This site on a bacterial 2Fe-2S ferredoxin-type domain-containing protein mixes charge with grease. Acidic side chains lie beside methionines on a short helix, flanked by loops and strands, so an antibody must cover nonpolar surface while accommodating the carboxylates around it. All structures and binding effects here are computed, and none has been measured.

Target: MTQDNKCKVVFRKDGEKIQLDDIDTGKTLLEIANENDVQIDQACGGNGVCTTCMVKVKSGSENLNEMTEKEEMMGLDPEQPEVRLGCQCIVNGGCCDAEIAF

Starting antibody Fv: VH: QVQLQESGGGLVNLGGSMTLSCVASGFDFSKFIMSWVRQTPEKTLELVAAISKDGDVIYYPDTLKGRVTISRDNAKKTLYLQMSSLNFEDTALYYCARGLFSSSSNTYWGQGTTVTVSS VL: DIELTQSPPSLPVSLGDQVSISCRSSQSFPYPFGRYYLHWYLQKPGQSPKLVIYKLSNRASGVPDRFSGSGSGTDFTLKISRVAAEDLGLYFCSQPFGMSVTFGSGTKLEIK

HC and LC mark the antibody's heavy and light chains, each numbered sequentially. Every trial is compared with the parent, the best design so far.

## Trial 1

HC Ser102→Gly removes a side chain that grazes target Glu72. LC Tyr31→Phe alters a ring that lies against target Thr51, Met54 and Leu76 and hydrogen-bonds to the Met74 backbone. The pair is predicted to be harmless but no help, and the parent stays. Phe31 loses the hydrogen bond yet still covers Met54 and Leu76, suggesting that the ring matters more than its hydroxyl.

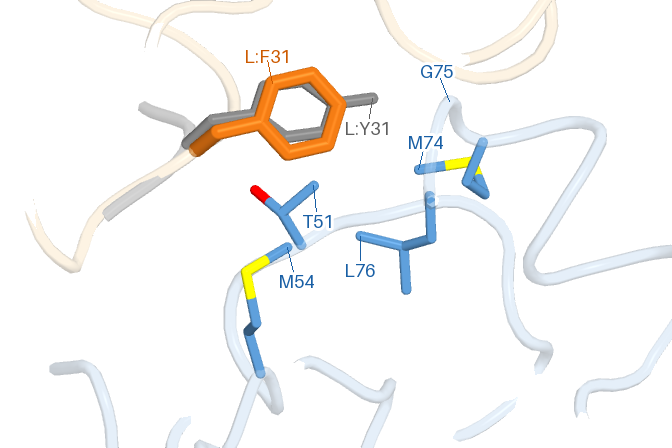
LC Tyr31→Phe near target Met54, Met74 and Leu76, with the old side chain gray, the new one orange and target residues blue. Here and below, any dashes link polar atoms that lie close in one sampled model; the text follows the consensus of the predictions, so the two can differ.

## Trial 2

LC Phe33→Arg replaces a ring resting on target Val55, Lys56, Val83, Glu99 and Ala101, and LC Pro96→Ile changes a contact with target Gly75. Predicted affinity falls, and both are dropped. The variant has no reliable placement; a charge may suit that largely nonpolar patch poorly, though either substitution could be responsible.

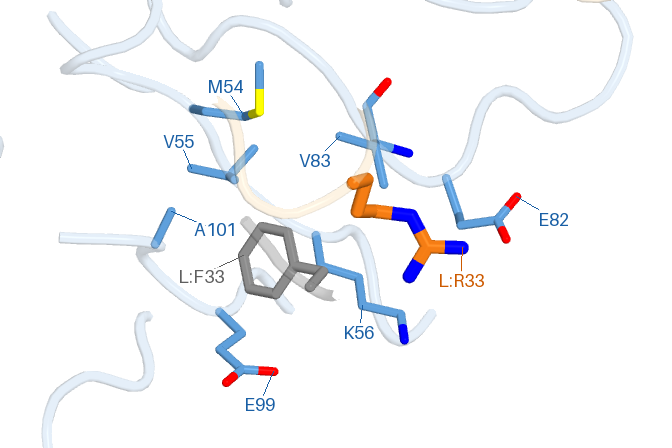
LC Phe33→Arg, overlaid on the parent's pose, near target Val55, Lys56 and Val83.

## Trial 3

HC Lys53→Asn replaces a residue that touches target Glu69 and salt-bridges Glu72, while HC Ser103→Glu changes a neighbor of target Asp77. Predicted affinity holds level, so the parent remains. The antibody sits differently, with Asn53 disengaged and Glu103 against target Gly75, bonding backbone to backbone with Met74. The new arrangement may offset the lost salt bridge.

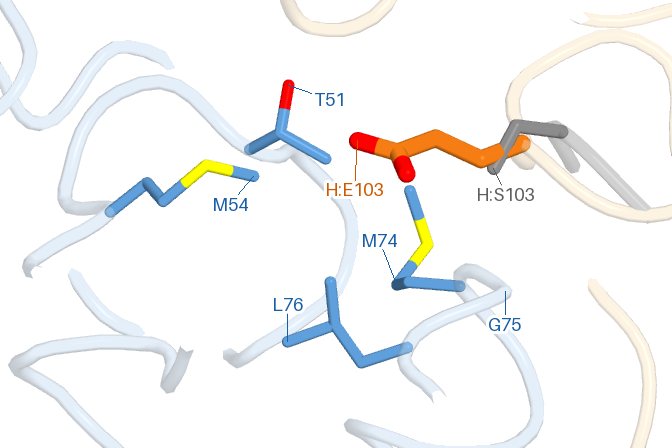
HC Ser103→Glu near target Met74 and Gly75, with the parent overlaid on the new pose.

## Trial 4

HC Ser103→Ala takes the hydroxyl from beside target Asp77, and HC Asn106→Asp charges a position with no steady contact. Together they are predicted to weaken binding severely and are discarded. No dependable pose emerges. Extra negative charge near an acidic surface, or a disturbed loop, could be the cause.

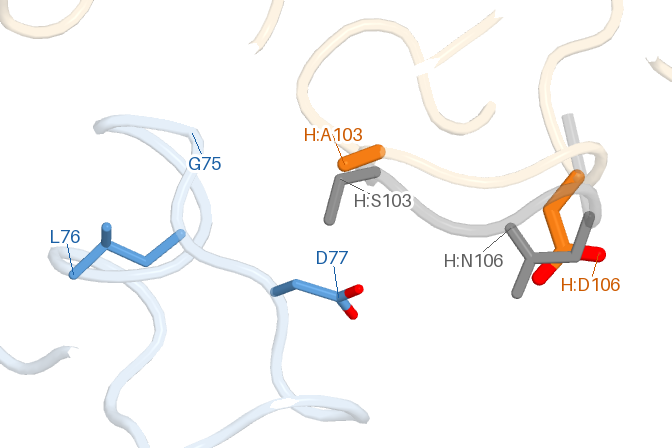
HC Ser103→Ala and Asn106→Asp with target Gly75, Leu76 and Asp77.

## Trial 5

HC Ser102→Pro, at the fringe of target Glu72, accompanies LC Phe33→Ile on the patch around target Val55 and Val83. The combination is predicted to be very harmful, and the parent stands. Docking becomes uncertain: isoleucine may not replace a flat ring, or proline may distort its loop.

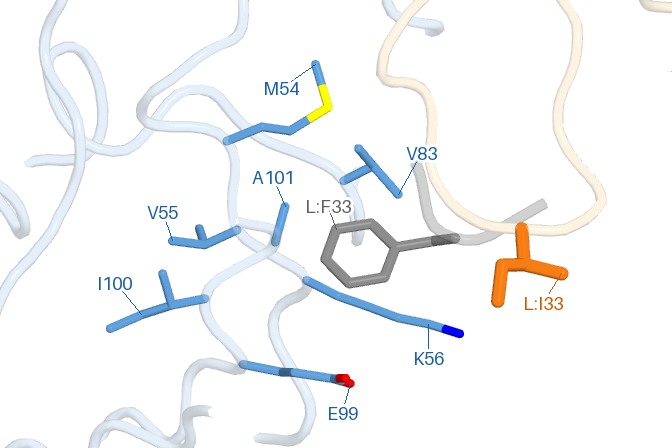
LC Phe33→Ile, overlaid on the parent's pose, near target Val55, Val83 and Ala101.

## Trial 6

HC Ser103→Gly trims the contact with target Asp77, and LC Tyr37→Leu replaces a ring against target Gly75 and Leu76. Predicted binding is essentially unchanged, and neither is kept. Gly103 disengages, while Leu37 retains Gly75. Both original side chains seem dispensable, though new hydrogen bonds elsewhere may compensate.

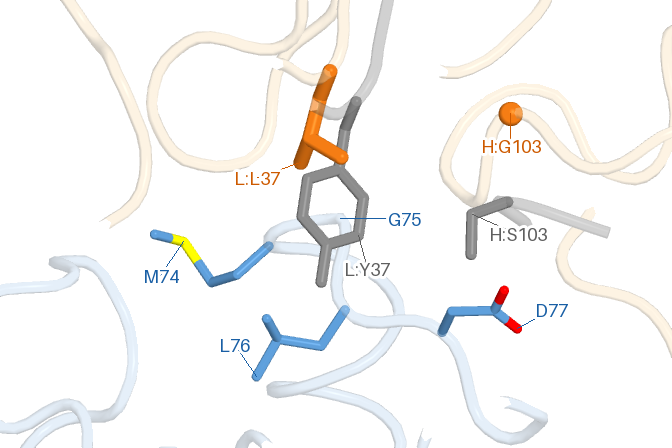
LC Tyr37→Leu and HC Ser103→Gly near target Gly75, Leu76 and Asp77.

## Trial 7

HC Asp54→Asn neutralizes a carboxylate close to target Glu69. LC Lys55→His replaces a salt bridge to target Asp77 and a hydrogen bond to Gln80. Predicted affinity rises, and this becomes the parent. Asn54 hydrogen-bonds to Glu69, as HC Ser52 now does, and His55 bonds to Asp77. Trading repulsion for hydrogen bonds is a plausible reason, though the substitutions are not tested separately.

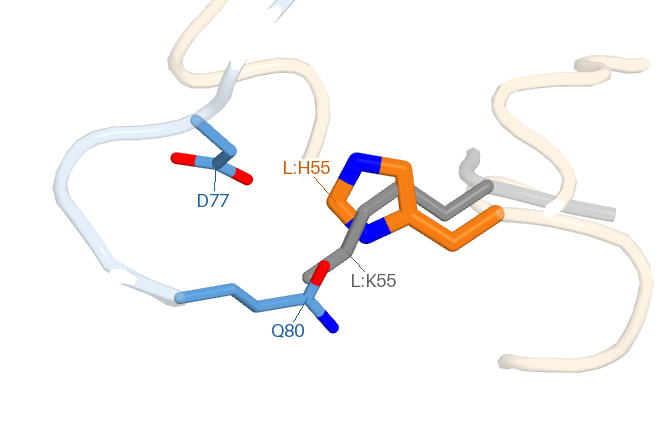
LC Lys55→His with target Asp77 and Gln80.

## Trial 8

LC Gly34→Met adds a side chain where there is no steady contact, and LC Pro96→Leu changes the residue against target Gly75. The pair is predicted to strengthen binding and is carried forward. Met34 reaches target Val83, while Leu96 just brushes Met73, Met74 and Gly75. Added nonpolar coverage may help, as may the loss of a repulsive approach between LC Arg35 and target Lys56.

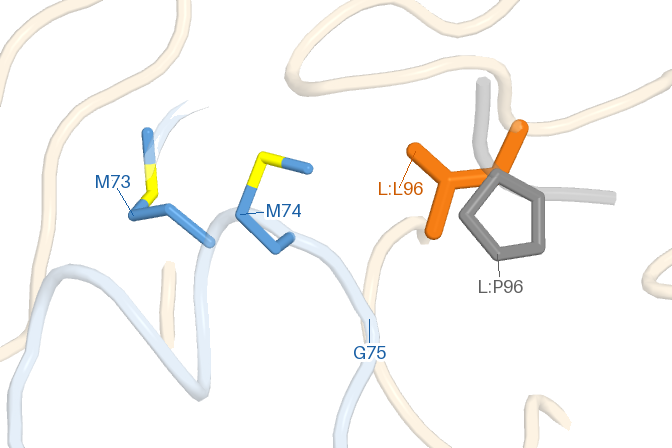
LC Pro96→Leu beside target Met73, Met74 and Gly75.

## Trial 9

HC Ile33→Pro alters a contact with target Glu72 and Met73, and LC Gly98→Leu enlarges a residue skimming target Met73 and Met74. These are predicted to be harmful and are set aside. Pro33 keeps its partners, and Leu98 reaches target Val49 and Cys50. However, LC Tyr31 loses target Thr51 and Met74, and HC Lys53 its bond to Glu69, so the new contacts may come at the expense of better ones.

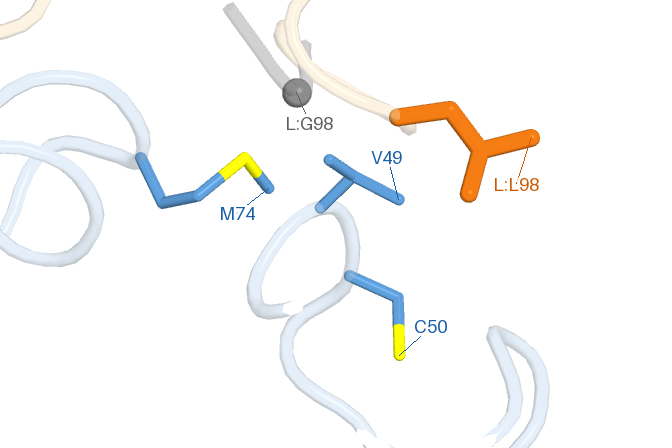
LC Gly98→Leu near target Val49, Cys50 and Met74.

## Trial 10

HC Asp56→Tyr replaces an acid that lies near target Glu69 and makes a backbone hydrogen bond with it. HC Phe101→Ile changes a contact with target Met73. This is predicted to be helpful, and both enter the parent. Tyr56 keeps the bond and lies against Glu69, while Ile101 still meets Met73. Closer packing or reduced repulsion could contribute, but the contacts do not settle which substitution matters.

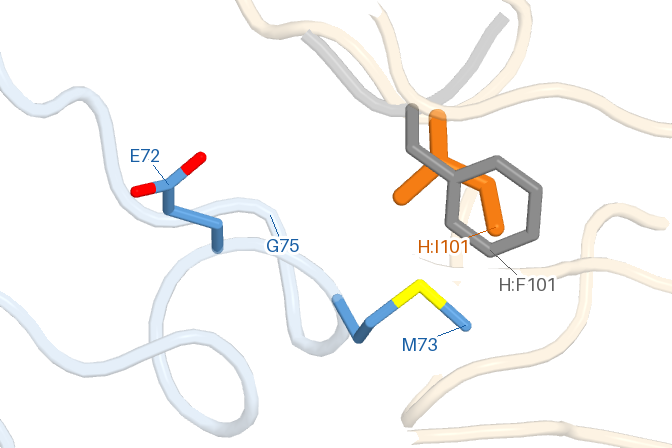
HC Phe101→Ile near target Glu72, Met73 and Gly75.

## Trial 11

HC Tyr56→Glu puts an acid in place of the ring against target Glu69, alongside HC Ser104→Asn, which has no steady partner. Predicted affinity hardly moves, and the parent is retained. Asn104 stays free, and Glu56 brings like charges together, but HC Lys53 and Asn54 regain contacts with Glu69. Charge relief alone therefore seems unlikely to explain the previous gain.

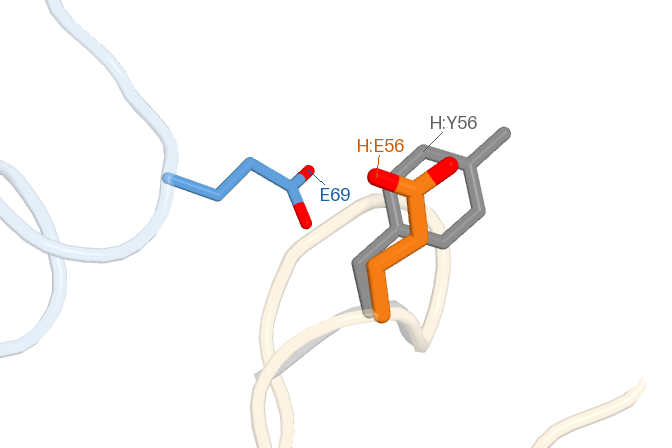
HC Tyr56→Glu beside target Glu69.

## Trial 12

HC Ser52→Arg enlarges a residue that hydrogen-bonds to target Glu69 and touches Met73. LC Phe33→Asp replaces the ring, whose patch now includes target Met54 and Ile100. Predicted affinity plunges, and neither is adopted. No trustworthy pose is found. Arginine may crowd the helix, while aspartate would offer little nonpolar surface and bring its charge near target Glu99.

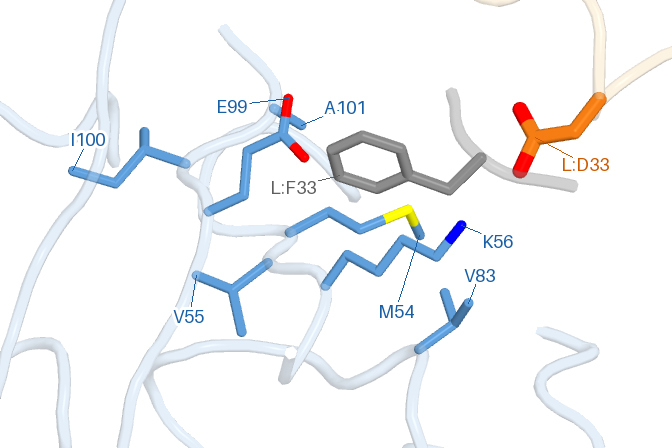
LC Phe33→Asp, overlaid on the parent's pose, near target Met54, Val83 and Glu99.

## Trial 13

HC Tyr56→Glu, against target Glu69, is now paired with LC Tyr37→Pro, which removes a contact and hydrogen bond with target Gly75. The predicted effect is neutral, leaving the parent in place. Glu56 keeps its backbone bond despite the like charge, and Pro37 leaves the interface. Neither tyrosine appears essential.

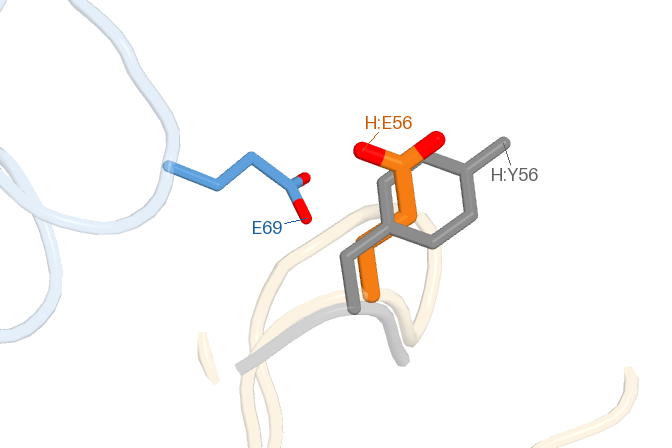
HC Tyr56→Glu next to target Glu69.

## Trial 14

HC Val57→Ile enlarges a residue touching target Glu69, Lys70 and Met73, and LC Phe33→Asn puts an amide on the patch around target Val83. Binding is predicted to weaken sharply, so both are dropped. The pose shifts; Ile57 keeps the same partners, but Asn33 holds only target Met54. That points toward the missing ring as the likelier cause.

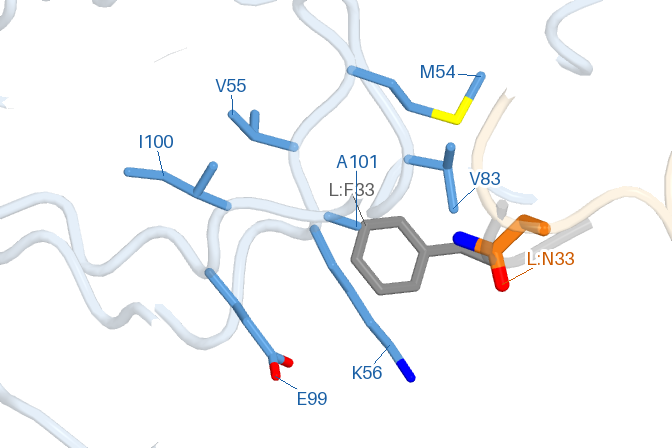
LC Phe33→Asn near target Met54, Val55 and Val83.

## Trial 15

HC Asn54→Arg replaces a hydrogen-bond partner of target Glu69, and LC Pro32→Leu alters a contact with target Met54, Ala101 and Phe102. The pair is predicted to be harmful and is not kept. Arg54 retains the backbone bond but forms no salt bridge. Leu32 touches only Phe102, and LC Tyr31 loses target Thr51 and its bond to Met74, hinting that proline shapes this loop.

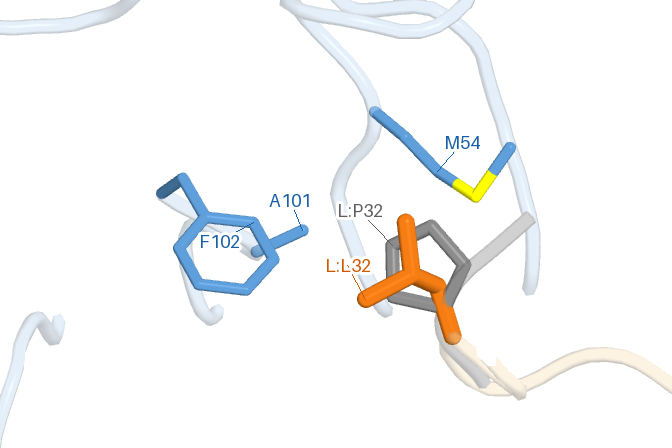
LC Pro32→Leu with target Met54, Ala101 and Phe102.

## The resulting design

The best design comes from trial 10 and carries HC Asn54, Tyr56 and Ile101 with LC Met34, His55 and Leu96. Its interface is confidently modelled, and its predicted binding is much stronger than at the start.

Final sequence: VH: QVQLQESGGGLVNLGGSMTLSCVASGFDFSKFIMSWVRQTPEKTLELVAAISKNGYVIYYPDTLKGRVTISRDNAKKTLYLQMSSLNFEDTALYYCARGLISSSSNTYWGQGTTVTVSS VL: DIELTQSPPSLPVSLGDQVSISCRSSQSFPYPFMRYYLHWYLQKPGQSPKLVIYHLSNRASGVPDRFSGSGSGTDFTLKISRVAAEDLGLYFCSQLFGMSVTFGSGTKLEIK

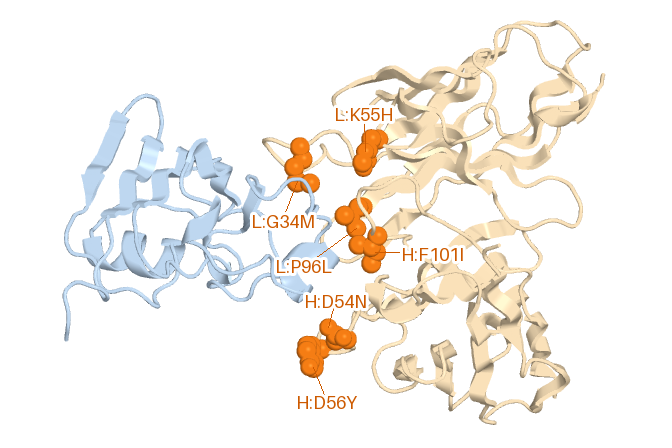
The final complex, with the target pale blue, the antibody pale orange and side chains that differ from the start as orange spheres.

## What this target wants

The predictions favor a nonpolar LC loop spread across target Met54, Val55, Leu76, Val83 and Ala101: an aromatic ring at 31, proline at 32, phenylalanine at 33 and perhaps methionine at 34. Every variant lacking Phe33 fares worse, although each carries a second substitution.

On the target helix, they favor compact, neutral hydrogen-bonding residues at HC 52 and 54 for Glu69, with hydrophobic cover for Met73 from HC Ile33, Val57 and Ile101 and LC Met99. HC 56 and LC 37 appear permissive.

The predictions argue against replacing LC Phe33 with charged, polar or branched side chains, and against bulk that disturbs LC Tyr31. Nor does an acidic surface simply call for positive charge: the variants placing arginine beside target Glu69 both lose predicted affinity.